# Fitting a nanobody to a winged helix-turn-helix protein

A surface that mixes aromatic and aliphatic side chains with charged and polar ones poses a double problem: a binder must cover the oily patches closely without stranding polar groups away from water. The target here, a winged helix-turn-helix domain-containing protein from Nitrospirota, presented such a surface to a nanobody. All structures and changes in binding came from computation, not measurement.

Target sequence: MKPRVSWDTLVRGNSEGRAMVDEQTIEDRIIETVSRSPGCLIEELALECPGLTWNQVFLAVDRLSRTGQLLLSRKGPGVYAVRVAAP

Starting nanobody: QLQLQESGPGLVKPSETLSLTCTVSGGSISNGDYAWGWIRQPPGKGLEWIGHILSSGMAGYNPSLENRVTISVDTSKNQFSLKLSSVTAADTAVYYCARSDLESRSPGDFDVRGQGTLVTVSS

Folding the sequences together gives this model.
Amino acid sequence: MKPRVSWDTLVRGNSEGRAMVDEQTIEDRIIETVSRSPGCLIEELALECPGLTWNQVFLAVDRLSRTGQLLLSRKGPGVYAVRVAAP
Amino acid sequence: QLQLQESGPGLVKPSETLSLTCTVSGGSISNGDYAWGWIRQPPGKGLEWIGHILSSGMAGYNPSLENRVTISVDTSKNQFSLKLSSVTAADTAVYYCARSDLESRSPGDFDVRGQGTLVTVSS
Repeated sequence: MKPRVSWDTLVRGNSEGRAMVDEQTIEDRIIETVSRSPGCLIEELALECPGLTWNQVFLAVDRLSRTGQLLLSRKGPGVYAVRVAAP
Repeated sequence: QLQLQESGPGLVKPSETLSLTCTVSGGSISNGDYAWGWIRQPPGKGLEWIGHILSSGMAGYNPSLENRVTISVDTSKNQFSLKLSSVTAADTAVYYCARSDLESRSPGDFDVRGQGTLVTVSS
């Protein structure tokens, strides 16, 4: 049984310098990462995307969910698992 | 220019619910490029991120508080709110509402913040 990622780790975890990345690149990276780890939590996704800020990940997931490209499953208050929507 | 203003009771009894509202002026809460959040600073301590919400209703909460925190958005009033249930003296703090953008590296890294409001939890 793995503990959840600590909030201190999540807050500090994206330590690489911010790249100049447009929204298409961000969304493509999010979809690719989720495809490899279906059902991962957003907090886990944020840690697996070096070079993206925490807000870039959250805002991209929100946009992808509203366009139907990702599905969100609420696992608790403020806790969401994500998977790629079926074609 | 964007301004954020906290409002709500400054005194809350133990076991009750702390409830605050943030009114946004000079900008729209519906702007999809931002998250809207709450942070607090207990006396003599550092800032603690409480949570944030997007205009869509998608929220993230500090895990140490998540079972007691609800953040809501009302886009028609250009407001968002905090409810923190079952409060104790440890919840006494200055509470700030805040905005973050795409450049924020963490949930606690906000680019615009309100002036803050002291909430005291006391019998």

Residues were numbered sequentially along each chain, not by an antibody scheme. Each candidate was made from the running best, initially the starting nanobody, and compared with it. Only improvements were carried forward.

## 1. A59->Y

Against the target, A59->Y made for a far worse predicted binder. Alanine 59, in the binding loop CDR2, had hydrogen-bonded through its backbone to target Y80, but the candidate could not be placed reliably. Tyrosine offers the same backbone groups, so its bulk may have prevented their close approach.

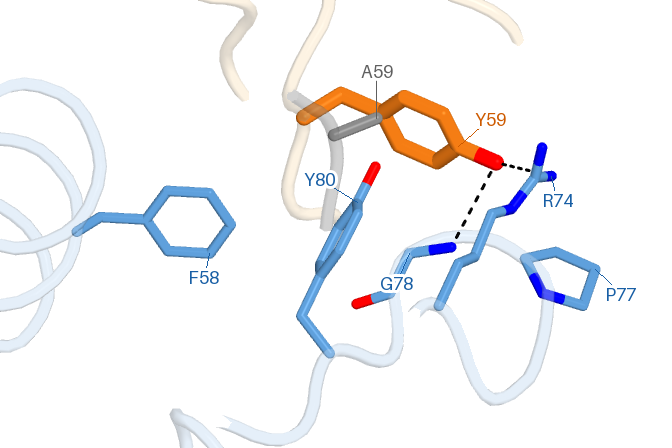
A59->Y is shown with the old side chain gray, the new one orange, and target residues, including F58 and Y80, blue. Only one of the repeated predictions is pictured each time, with dashes for its possible hydrogen bonds; only those that persist from model to model count as bonds in the text.

## 2. S56->H + P107->F

With S56->H + P107->F, predicted affinity fell. Binder S56 in CDR2 had hydrogen-bonded to target D62, while P107 in CDR3 had rested against target W7, V11 and W54. Both replacements were larger and the pose became uncertain, suggesting crowding, though neither mutation could be blamed alone.

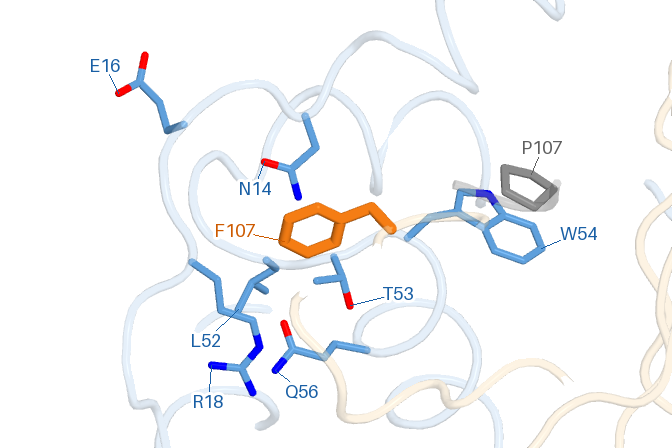
P107->F is laid onto the earlier pose near target T53, W54 and Q56.

## 3. S100->N + S104->D

As for S100->N + S104->D, modelled binding was essentially unaffected, and the pair was not kept. In CDR3, asparagine 100 grazed target N55 as serine had, while aspartate 104 gave up faint contacts with target T53 and N55. Little contact was gained or lost.

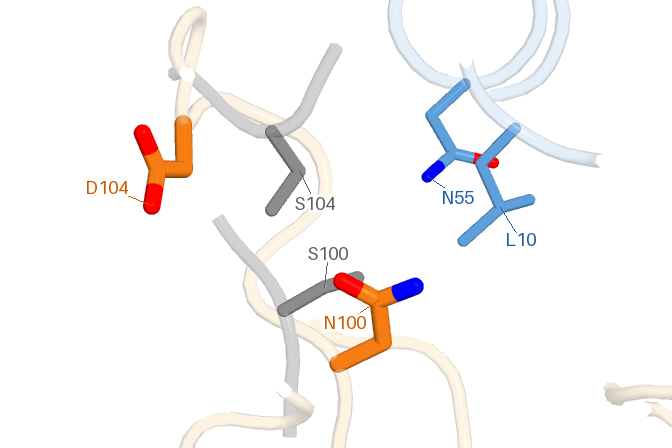
S100->N + S104->D is shown with target L10 and N55.

## 4. Y61->H

After Y61->H, the nanobody was predicted to bind more loosely. The CDR2 tyrosine had lain against target loop residues P77 and G78, whereas the histidine candidate had no dependable placement. Aromatic rings stack well on proline, and the smaller, more polar imidazole may have done so less effectively.

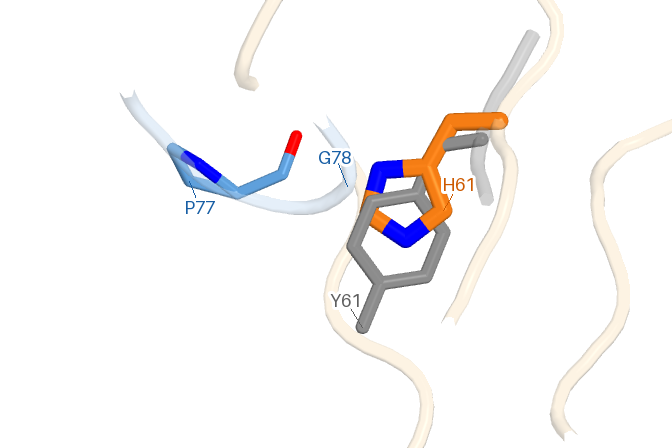
Y61->H is shown beside target P77 and G78.

## 5. M58->K

M58->K made for a far worse binder in the prediction. The CDR2 methionine had nestled among target F58, V61, D62 and Y80; with lysine, no trustworthy arrangement emerged. The cost of burying a charge in this largely nonpolar pocket probably outweighed any attraction to the aspartate.

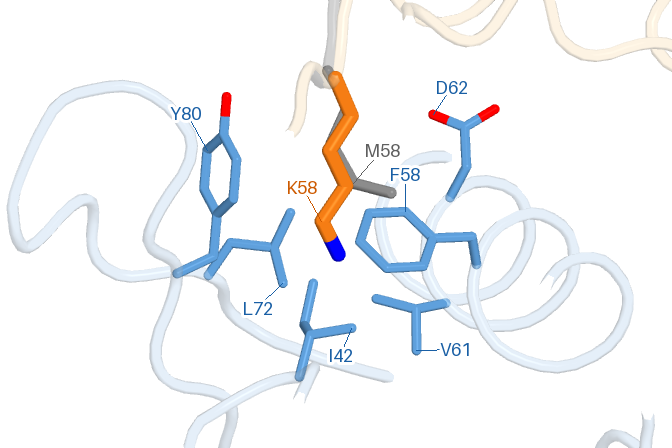
M58->K is laid onto the earlier pose among target F58, V61, D62 and Y80.

## 6. Y61->R + S106->G

With Y61->R + S106->G, computed affinity dropped and the pose was left unresolved. Arginine replaced the ring that had covered target P77 and G78, while glycine replaced a CDR3 serine that had brushed target V11. Lost stacking or added loop flexibility could have been responsible.

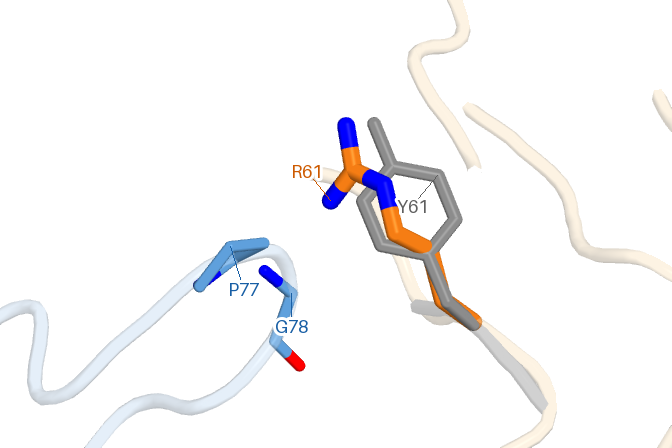
Y61->R is overlaid on the earlier pose beside target P77 and G78.

## 7. M58->F

In the case of M58->F, predicted binding suffered greatly. Methionine's contacts with target F58, V61, D62 and Y80 gave way to an uncertain placement. Hydrophobicity alone was apparently insufficient, perhaps because a rigid ring could not follow the path of a flexible chain.

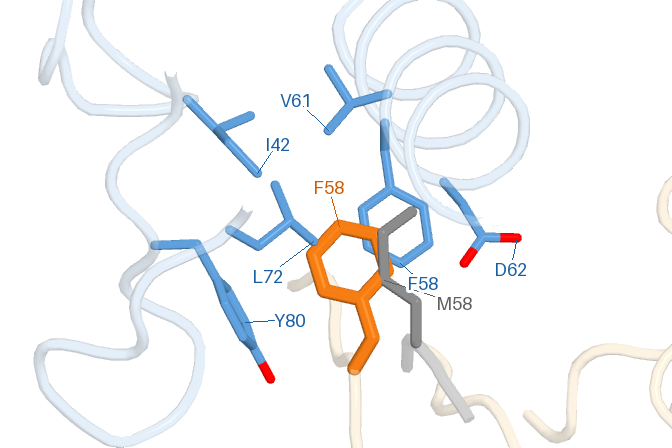
M58->F is shown among target I42, F58, V61, L72 and Y80.

## 8. M58->I

After M58->I, the nanobody was expected to bind more loosely, although the loss was smaller than with lysine or phenylalanine. Its contacts could not be established. Isoleucine is nonpolar and close to methionine in size, but its shorter, branched shape may have fitted the pocket poorly.

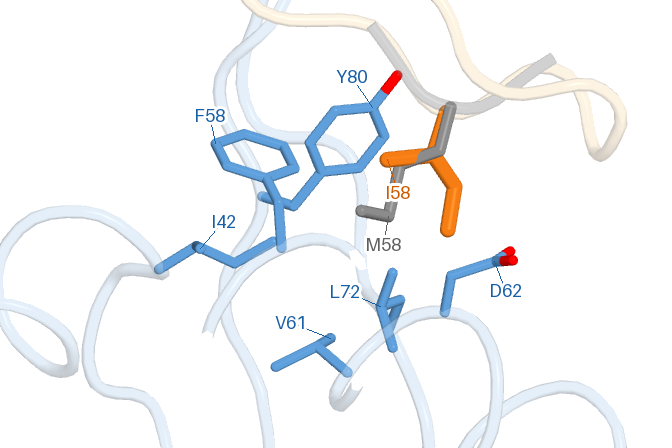
M58->I is shown with target I42, F58, V61, L72 and Y80.

## 9. Y61->Q

Against the target, Y61->Q gave a much poorer predicted binder, with no reliable pose. Glutamine offered a flexible polar amide where tyrosine had laid a flat face on target P77 and G78, supporting the inference that this loop favored a ring.

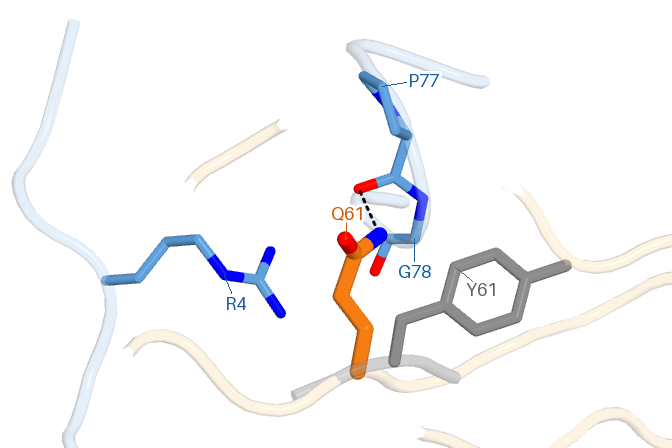
Y61->Q is shown near target R4, P77 and G78.

## 10. A35->V

With A35->V, predicted affinity rose. The CDR1 alanine had made no consistent contact, whereas valine reached target N55, F58 and L59. Its added methyl groups probably filled spare room against this helix without bringing a polar group to bury. This candidate became the running best.

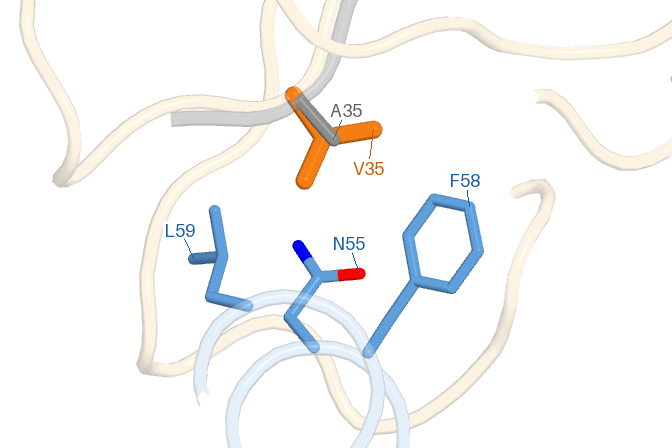
A35->V is shown with target N55, F58 and L59.

## 11. L102->E + R105->N

For L102->E + R105->N, modelled binding improved, and both CDR3 mutations joined V35 in the running best. Glutamate 102 kept leucine's backbone hydrogen bond to target T53 and its contact with Q56, but no longer met L59. Arginine 105 had skimmed target N14, G17, T53 and W54; asparagine skimmed V11, N14, S15 and T53.

Binder S104 also lost its backbone bond to target T53, and binder P107 its contact with target W54. The contacts therefore did not explain the gain, and neither mutation could be credited alone.

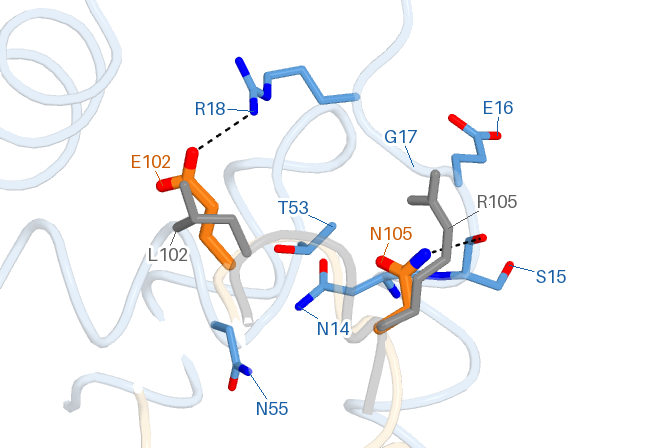
L102->E + R105->N is shown with target N14, S15, R18, T53 and N55.

## 12. E102->F

After E102->F, binding was predicted to loosen. Phenylalanine retained the backbone bond to target T53 and the contact with Q56. Binder S104 and P107 regained target T53 and W54, respectively, while binder M58 lost contact with target L72. Removing the negative charge may have mattered, but these mixed changes left the cause unclear.

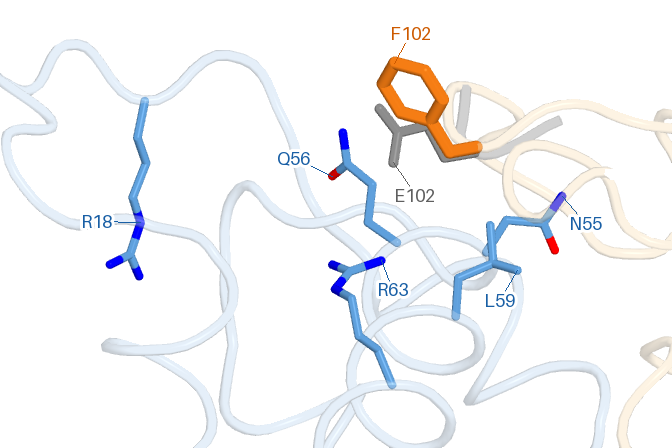
E102->F is shown near target Q56, L59 and R63.

## 13. G57->T

G57->T made for a worse computed binder. Either residue at this CDR2 position only grazed target Y80, and binder S104 even gained backbone hydrogen bonds to target T53 and N55, so contacts did not account for the loss. Glycine may have allowed a backbone shape that branched threonine resisted.

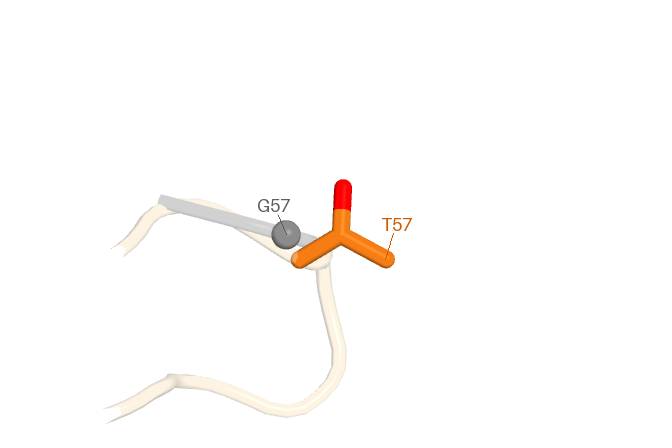
G57->T is shown with no target residue close enough to draw.

## 14. Y61->W

With Y61->W, predicted affinity fell sharply. Tryptophan still covered target P77 and G78, but the position lost the backbone hydrogen bond to target W7 that it made in the running best. Binder E66 also lost its salt bridge to target R4. The larger ring may have shifted this edge of the interface, and added CDR3 contacts with target W54 and N55 did not compensate.

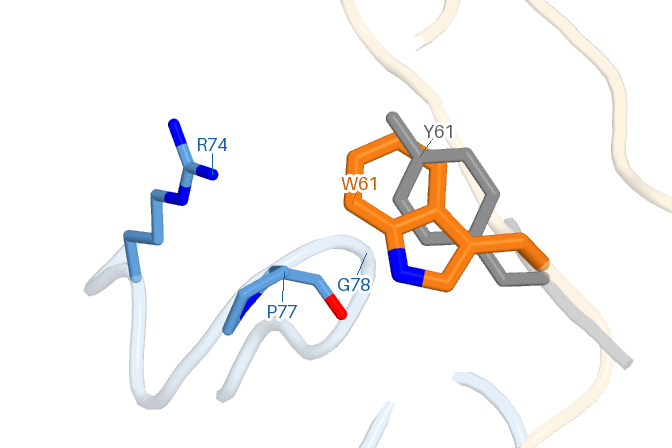
Y61->W is shown beside target R74, P77 and G78.

## 15. M58->V

In the case of M58->V, modelled binding suffered badly. In the running best, methionine touched target I42, F58, V61, D62, L72 and Y80; valine reached only Y80. Binder L54 also lost its hold on target F58 and L59. Valine seemed too short for the pocket, and new hydrogen bonds from binder S104 did not make up the difference.

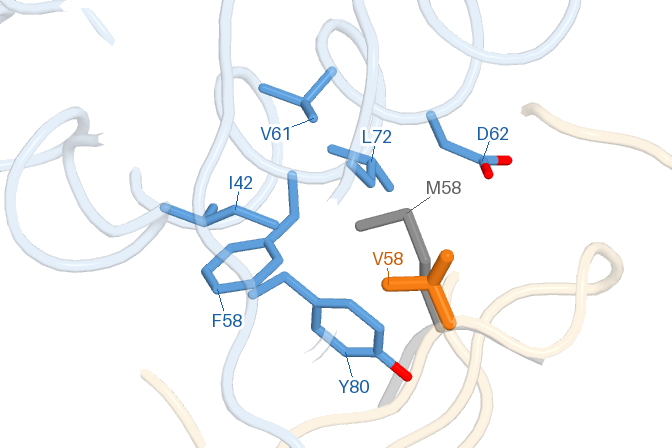
M58->V is shown among target I42, F58, V61, D62, L72 and Y80.

## 16. N105->T

After N105->T, the nanobody was predicted to bind more tightly and became the running best. Threonine kept light contact with target V11 and T53 but left N14 and S15. A backbone bond to target T53 passed from binder E102 to S104, and binder P107 regained target W54. CDR3 may have settled more favorably, although the same gains had accompanied a loss in candidate 12 and were not a full explanation.

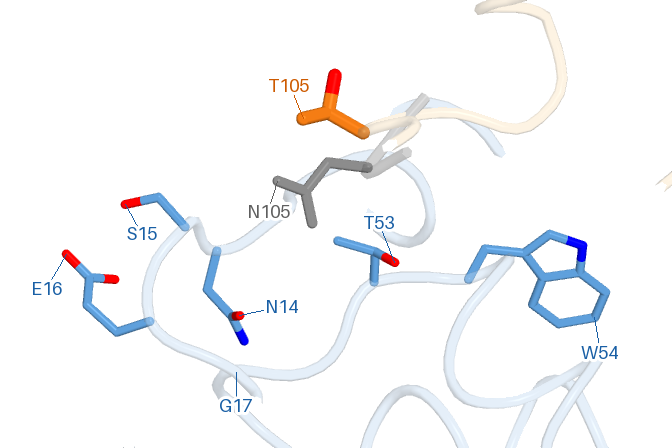
N105->T is shown near target N14, S15, T53 and W54.

## 17. M58->Y

Against the target, M58->Y produced a far weaker predicted binder. Tyrosine kept contact with target D62, L72 and Y80 and added a hydrogen bond to S65, but abandoned I42, F58 and V61. The new polar bond was apparently a poor exchange for that nonpolar packing.

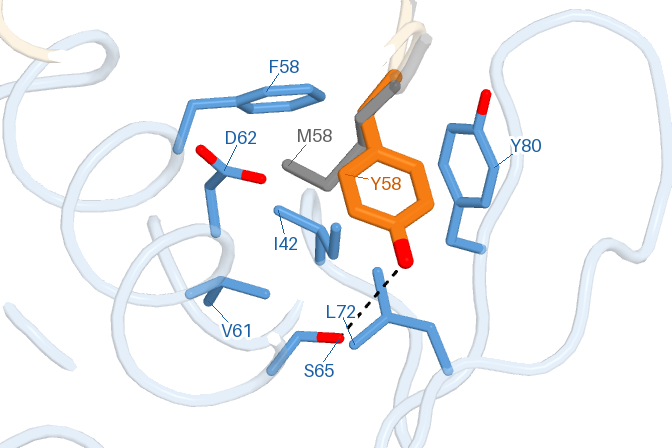
M58->Y is shown with target I42, F58, V61, S65 and Y80.

## 18. P107->I

With P107->I, predicted affinity stayed about where it was, and proline was retained. Isoleucine held on to target W54 but not W7 or V11, and binder S104 lost its backbone bond to target T53. Why these losses cost so little was unclear; nonpolar cover for target W54 may have sufficed.

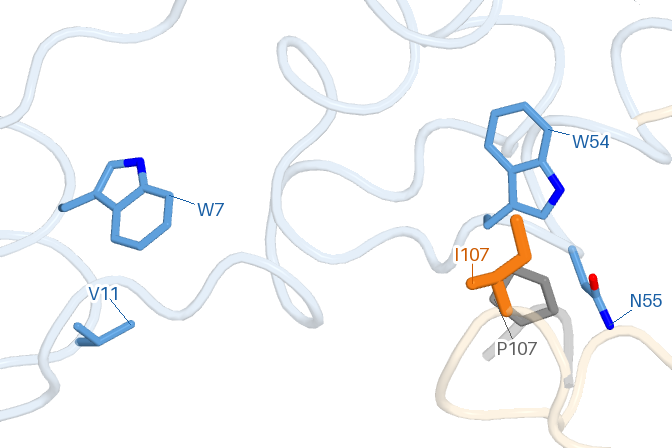
P107->I is shown beside target W7, V11, W54 and N55.

## What the target wanted from a binder

The best design overall was candidate 16. It differed from the start by A35->V + L102->E + R105->T and was predicted to bind far better.

Final nanobody: QLQLQESGPGLVKPSETLSLTCTVSGGSISNGDYVWGWIRQPPGKGLEWIGHILSSGMAGYNPSLENRVTISVDTSKNQFSLKLSSVTAADTAVYYCARSDEESTSPGDFDVRGQGTLVTVSS

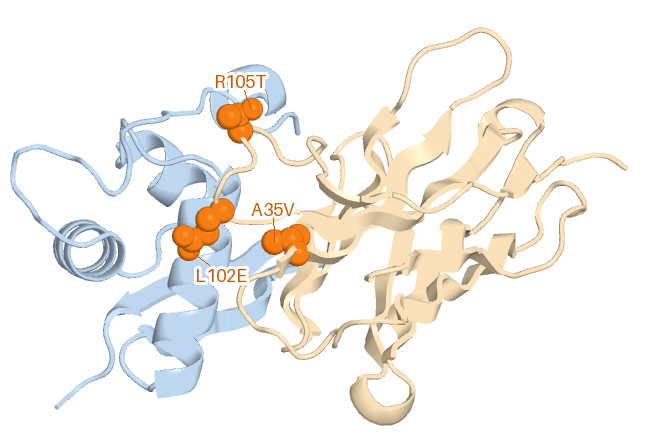
The final complex is shown with the target pale blue, the binder pale orange, and the side chains changed from the start as orange spheres.

The predictions favored a closely fitted CDR2. Binder position 58 did best with long, unbranched, nonpolar methionine in the pocket lined by target I42, F58, V61, L72 and Y80. Binder position 61 preferred tyrosine against target P77 and G78, while positions 57 and 59 did better small. Around them, binder H52, L54 and S56 engaged the target helix from W54 to D62, and framework residues W49 and P63 covered target W7.

Elsewhere, the predictions favored compact, nonpolar valine at binder position 35 and a largely polar CDR3. Glutamate outperformed phenylalanine at 102 and formed a salt bridge with target R63 in the final model. Threonine suited binder position 105, and either proline or isoleucine served at 107. The changes to avoid were charge, branching or rings at 58, histidine, glutamine or tryptophan at 61, and added bulk at 57 or 59.